# Substitutions in a minibinder directed at Vfr

The target was the HTH crp-type domain of the cAMP-activated global transcriptional regulator Vfr from Pseudomonas aeruginosa.

Target sequence: LDVTGRVARTLLDLCQQPDAMTHPDGMQIKITRQEIGRIVGCSREMVGRVLKSLEEQGLVHVKGKTMVVFGTR

Starting binder sequence: MSFKKLLRKAKKTARKVKRLVRLLKKRPELAKNSTFVILIMQLLNHRKIIKKAREGADEKVLMRQMRLIVKGANAEIAEAEREIAEKLAQ

The two are predicted to dock like this:
């Protein structure tokens, strides 16, 4: 199982939850890197590397404890 | 590179991503699940950006977004094509 895929899937799943907020560019979710690591089974540092990679691809924007997942909605 | 040229590239990569998503829906064993999930994210993002271009969004802002998604999509397409070729060779 690929950590990048588990993180990306977790973000998409969170965007489907009722507490996800709409955003002009997609969906906004509130979650920390530590919480993601607990869900997918990897370190907070590894989550950070994956999120940076997704951000460099233009797929997410991370700001503090919130994230915008682009293209959703 | 001009806005029109970049938009044409974004439409081209969107078509490539869409074809790969369709293939992997039918044959999920041909690539990692992570590859498929990221291609779905790329497709959704390309569709939204192309829609914004049709609606006349600020070209400078949109060009930066398009450069990022086209570059990211090309990398993911290459990864998907490598995975598919490897599986078909088995």
């Amino acid at each position: 199982l690929d950590v990048t895929g588990r993180v990306a899937r977790t973000l998409l799943d969170l965007c489907q939850q009722p507490d996800a907020m709409t955003h002009p560019d997609g969906m906004q979710i509130k979650i920390t890197r530590q919480e993601i690591g607990r869900i997918v089974g990897c370190s907070r540092e590894m989550v950070g590397r994956v999120l940076k990679s997704l951000e460099e691809q233009g797929l997410v924007h991370v700001k503090g404890k919130t994230m915008v997942v682009f293209g959703t909605r | 590179m001009s806005f029109k040229k970049l938009l044409r590239k974004a439409k081209k990569t969107a078509r490539k991503v869409k074809r790969l998503v369709r293939l992997l829906k039918k044959r999920p064993e041909l690539a990692k699940n992570s590859t498929f999930v990221i291609l779905i994210m790329q497709l959704l993002n390309h569709r939204k950006i192309i829609k914004k271009a049709r609606e006349g969004a600020d070209e400078k802002v949109l060009m930066r977004q398009m450069r990022l998604i086209v570059k990211g999509a090309n990398a993911e397409i290459a990864e998907a094509e490598r995975e598919i070729a490897e599986k078909l060779a088995q």

All structures and effects on binding reported here were predicted by calculation, and none was measured experimentally.

## The central face of binder helix 2

The first variant, I38->T with N45->L, was disfavored by the calculation relative to the starting design, which remained the template (the best design so far). Binder N45 had donated a hydrogen bond to the backbone of target G58 and rested against F70, whereas binder I38 had only grazed the target. A leucine side chain cannot form that bond, which may explain why the variant could not be placed reliably.

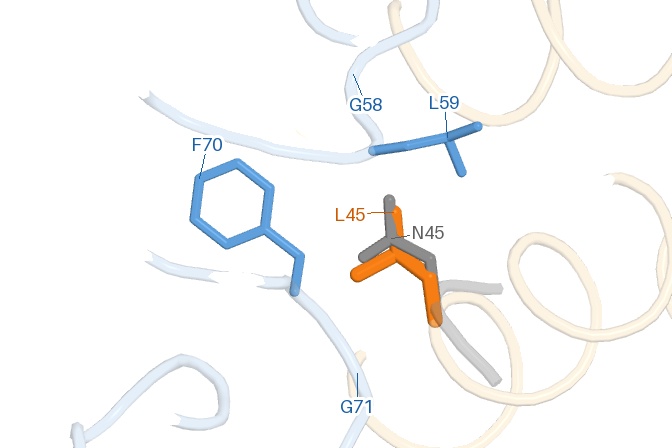
Binder N45->L beside target G58, L59, F70 and G71, with the old side chain in gray, the new in orange and the target residues in blue. Each close-up shows one of several predicted models, with close polar atoms joined by dashes; a bond that most other predictions lack is treated as absent in the text.

V37->Y with Q42->N made no appreciable difference and was not retained. The tyrosine lay against target R9, where valine had met A8, and the shorter asparagine lost the hydrogen bond to target Q57. New contacts, including binder M41 with target A8, may have offset that loss.

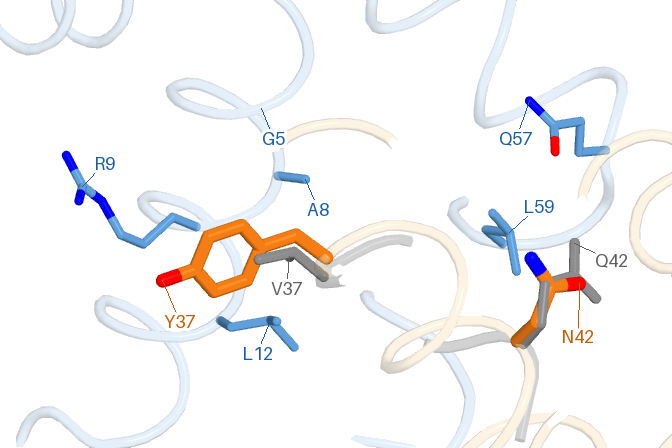
Binder V37->Y and Q42->N near target A8, R9, Q57 and L59.

The calculation disfavored M41->Y with K52->Y. In the template, the flexible methionine fitted against target L12 and L59, and the lysine formed a salt bridge with target D25. No dependable arrangement emerged for the variant, so the rigid ring at 41 and the missing charge at 52 were both possible causes.

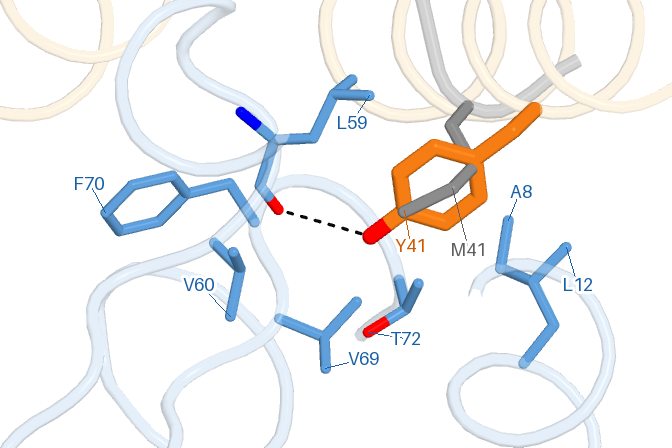
Binder M41->Y among target A8, L12, L59 and F70.

K48->V with K52->H was also disfavored. Binder K48 had hydrogen-bonded to the backbone of target P24 and, like binder K52, had contacted target D25. Removing both lysines plausibly left this acidic residue without a partner, although the variant's structure was too uncertain to show it.

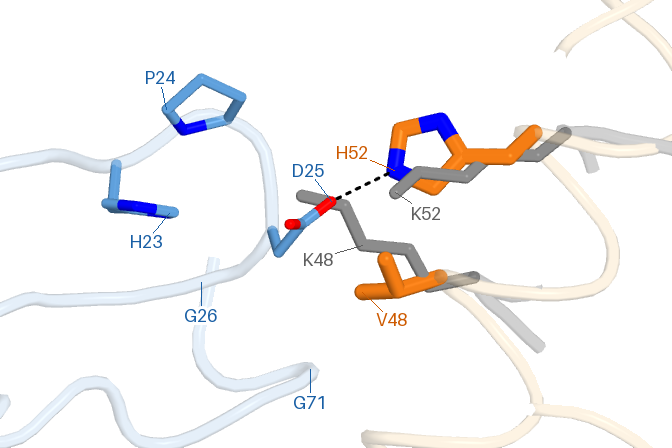
Binder K48->V and K52->H near target P24, D25 and G71.

N45->R with G72->A was strongly favored and became the template. Arginine kept the asparagine's contacts with target G58 and F70. On binder helix 3, alanine settled against target Q57, which glycine had scarcely reached. Its methyl group may have filled a gap and steadied the helix, but the two substitutions were not tested separately.

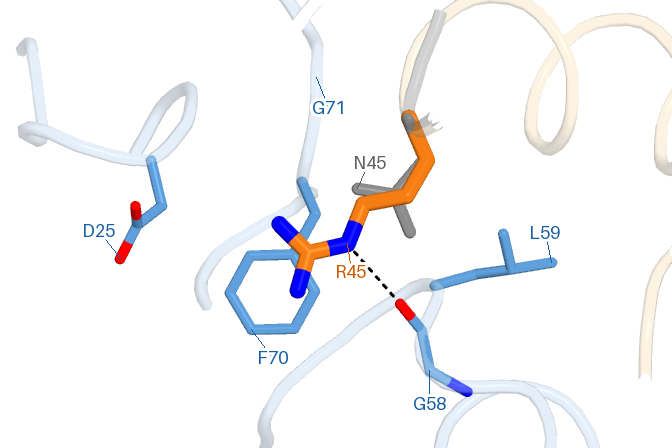
Binder N45->R beside target G58, L59 and F70.

The calculation was indifferent to L44->S with K48->N, and the template stood. Serine kept the leucine's contact with target G71 and added hydrogen bonds to the backbone of G71 and T72. Position 48 lost touch with target D25, however, and binder Q42 lost its bond to target Q57, so gains and losses may have cancelled.

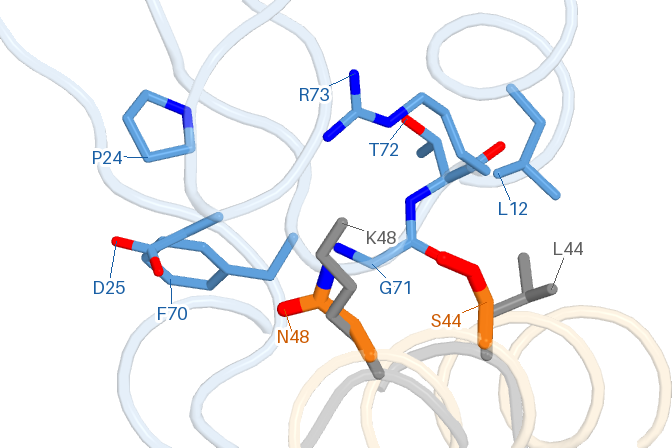
Binder L44->S and K48->N near target D25, G71, T72 and R73.

## The target's amino terminus and the loops facing binder helix 2

S34->Y with K52->Y was strongly disfavored. The small serine had hydrogen-bonded to target D2 and nestled against T4, while the lysine had engaged target D25 and the backbone of P24. The variant had no reliable placement, perhaps because bulky rings had replaced polar anchors at both ends of the interface.

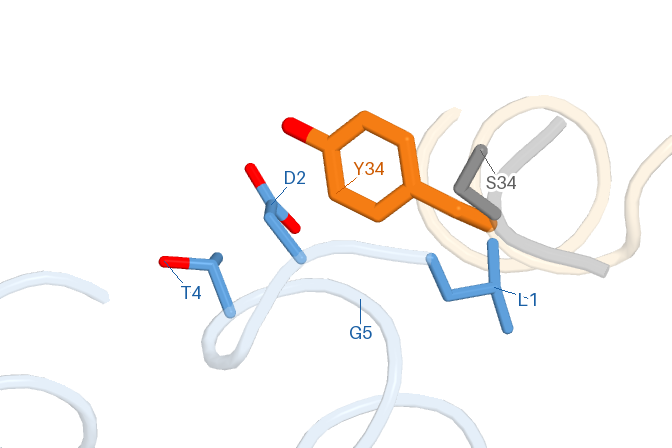
Binder S34->Y near target L1, D2, T4 and G5, with the old binder superimposed on the new pose.

K32->Y with N33->Y was favored, and both were carried forward. Position 32, in a binder loop, only brushed target D2 before and after. Position 33 had lacked a steady partner, but its new ring lay against target G5 and R9. Glycine leaves room for a ring and arginine can stack with one, which offered a plausible explanation.

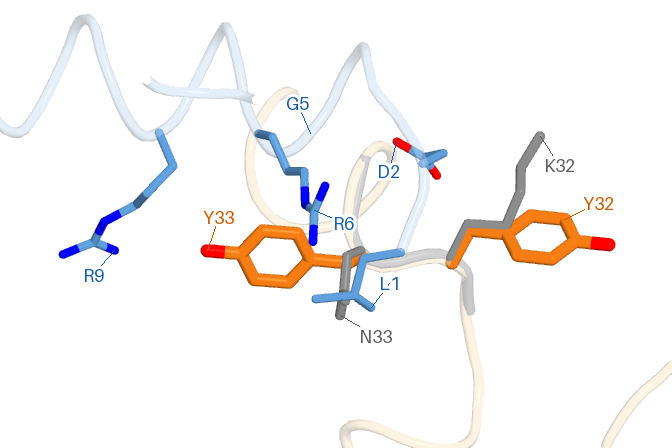
Binder K32->Y and N33->Y near target D2, G5 and R9.

Against this template, the calculation disfavored R45->F with K48->L. Phenylalanine covered target G58, L59 and F70 but could not bond to the G58 backbone, and leucine gave up the lysine's bond to the backbone of target R73. Binder K52 also lost its bond to target P24. Added nonpolar contact apparently did not repay these losses.

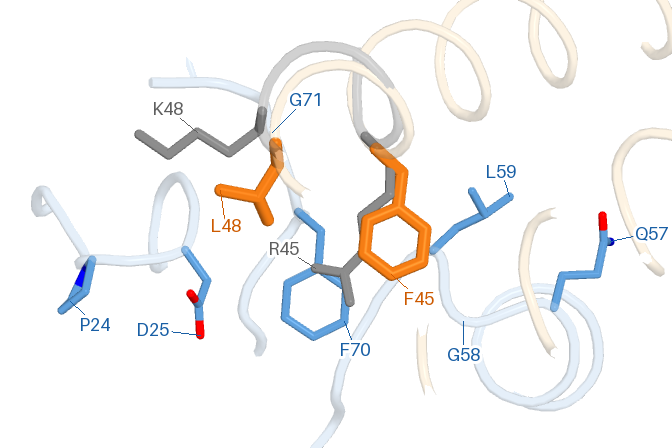
Binder R45->F and K48->L beside target D25, G58, L59, F70 and G71.

R45->N with K48->S was neither favored nor disfavored, and was set aside. Asparagine made the same contacts with target G58 and F70 as arginine, while serine hardly reached target G71. This suggested that hydrogen bonding mattered more than charge at 45, and pointed indirectly to binder A72 as the source of the earlier large gain.

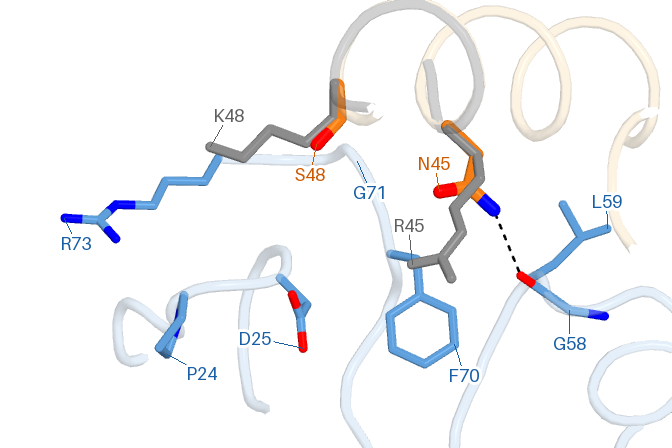
Binder R45->N and K48->S beside target G58, F70, G71 and R73.

Together, Y33->N, I40->E and L68->V left the prediction essentially level and the template unchanged. Asparagine exchanged the ring's contacts for a hydrogen bond to target D2, and valine drew back from target Q57 and G58. Glutamate replaced an isoleucine that had only skimmed target L12, and its salt bridge with target R9 may have compensated for the lost packing.

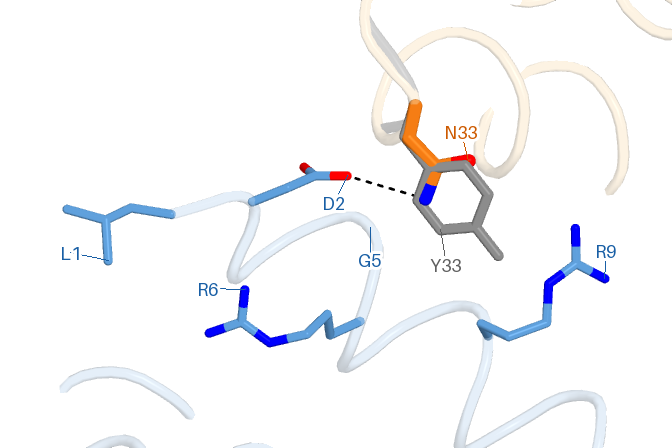
Binder Y33->N near target D2, G5 and R9.

Y33->E with A57->G was disfavored by the calculation. Glutamate formed a salt bridge with target R9 and touched L1, but no longer covered G5, and binder K52 lost its bond to target P24. Binder position 57 had no steady target contact in either form, so any cost of glycine was presumably indirect, through a looser loop.

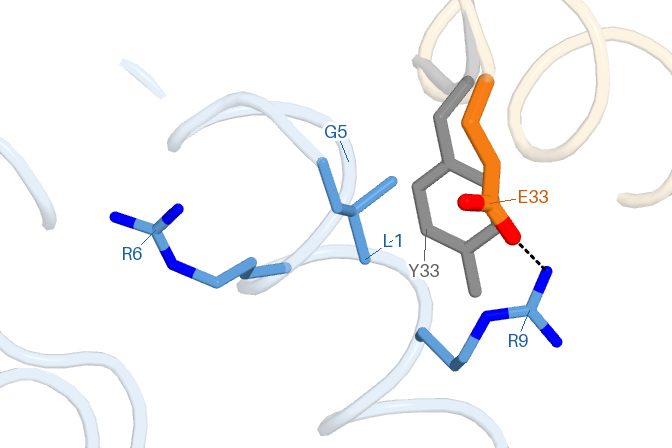
Binder Y33->E near target L1, G5, R6 and R9.

## The hydrophobic patch and its rim

The calculation disfavored the combination of M41->W, Q42->I and R45->V. Tryptophan reached beyond target L12 and L59 to residues including L11, L54, V60 and V69, and bonded to the F70 backbone. Isoleucine and valine, however, forfeited the hydrogen bonds to target Q57 and G58, and such beta-branched residues are less suited to helices. These costs may have outweighed any benefit of the larger ring.

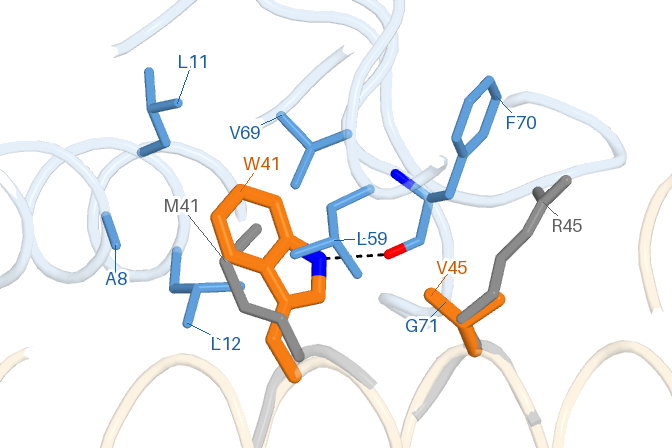
Binder M41->W and R45->V among target L11, L12, L59, V69 and F70.

K48->M with A72->F proved about neutral and was not adopted. Methionine lay along target D25 and G71 without the lysine's bond to the R73 backbone, and phenylalanine touched target E56 as well as Q57. Position 72 thus had room for a ring, although binder S34 and K52 lost hydrogen bonds in this variant.

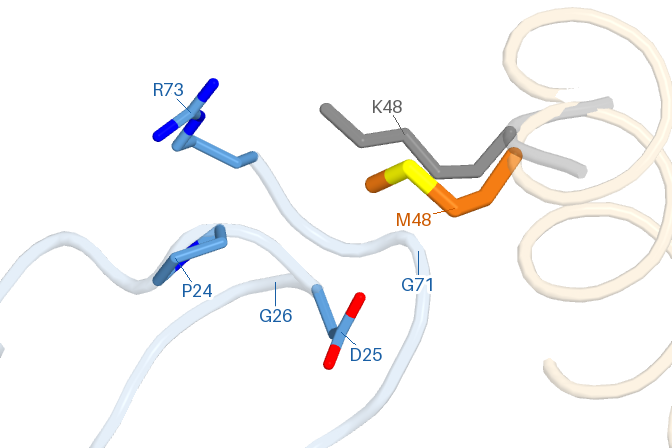
Binder K48->M near target D25, G71 and R73.

The variant carrying Y32->A, I40->E and K48->S was favored and replaced the template. Alanine, like tyrosine, only brushed target D2. Glutamate again paired with target R9, this time with binder Y33 still in place and also reaching target L1. Serine gave up a backbone bond to target R73 but removed a positive charge from its vicinity. Better charge complementarity was a reasonable explanation, though no substitution was isolated.

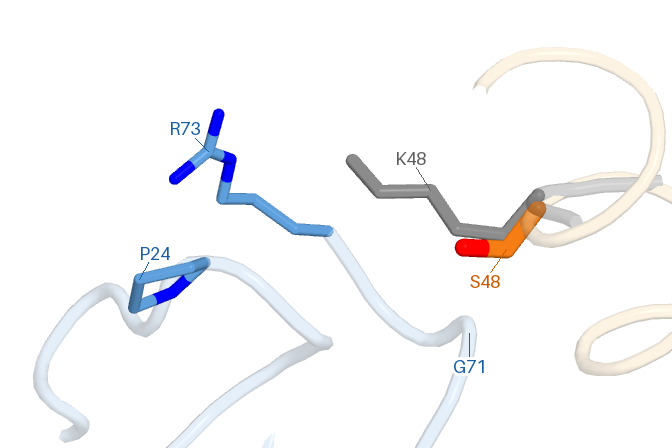
Binder K48->S near target P24, G71 and R73.

L44->W with K52->R was strongly disfavored. Arginine preserved the lysine's interactions with target P24 and D25, whereas tryptophan lay against target R73 instead of G71. Binder Q42 lost its hydrogen bond to target Q57, and binder L68 its contact with the same residue. The bulky ring may have shifted the binder, but a contribution from arginine could not be excluded.

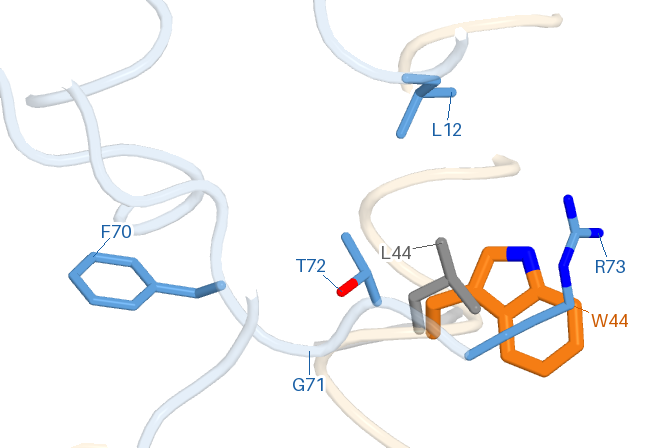
Binder L44->W near target F70, G71, T72 and R73.

The calculation showed no clear preference between the template and a variant with Y33->N, L68->I and V70->I. Asparagine traded contacts with target L1, G5 and R9 for a hydrogen bond to D2. Binder I68 kept target Q57 but lost G58, and binder position 70 remained without a steady partner. The new bond may have partly replaced the ring's contribution, and the template was kept.

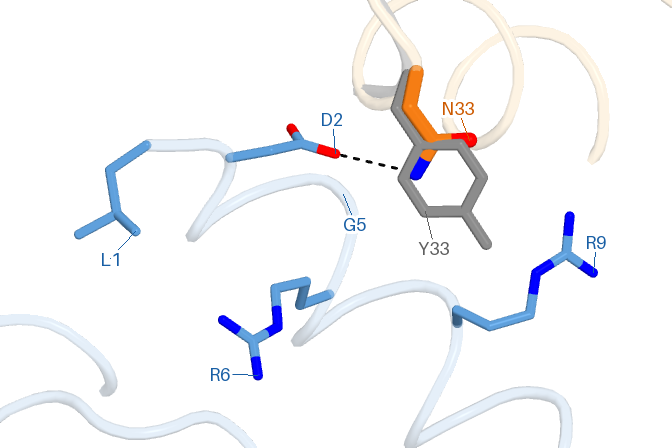
Binder Y33->N near target L1, D2, G5 and R9.

## The interface as a whole

The best design differed from the start by K32->A, N33->Y, I40->E, N45->R, K48->S and G72->A. It was strongly favored over the starting binder, and its interface was predicted with confidence.

Final binder sequence: MSFKKLLRKAKKTARKVKRLVRLLKKRPELAAYSTFVILEMQLLRHRSIIKKAREGADEKVLMRQMRLIVKAANAEIAEAEREIAEKLAQ

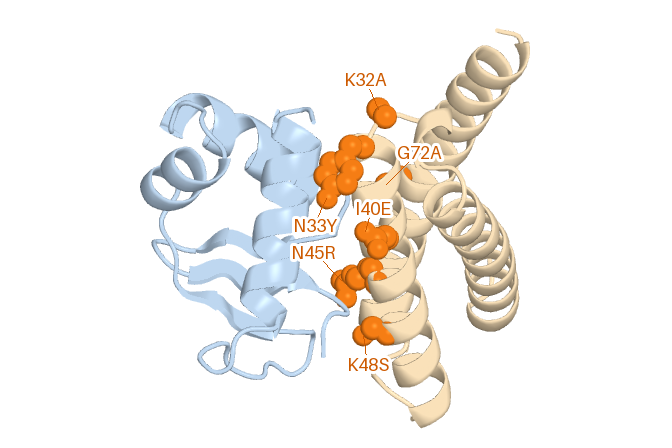
The final complex, with the target in pale blue, the binder in pale orange and side chains that differ from the start as orange spheres.

The predictions favored a binder whose helix 2 presented a modest hydrophobic center flanked by polar anchors. At the center, binder M41 met target L12 and L59, with binder V37 and L44 on either side. Binder position 45 was best served by a hydrogen-bond donor, arginine or asparagine, facing the backbone of target G58. At one end, binder K52 paired with target D25. At the other, the small binder S34 bonded to target D2, while binder Y33 and E40 engaged target R9, although asparagine was tolerated at 33. Binder Q42, L68 and A72 surrounded target Q57, and a side chain at 72 appeared preferable to glycine. Position 48 was permissive and needed no positive charge.

The predictions disfavored variants with nonpolar residues at binder position 45, large aromatic residues at 34, 41 or 44, glutamate at 33, or any tested replacement of K52. Because each of these came with other substitutions, they indicated choices to avoid rather than proven individual causes.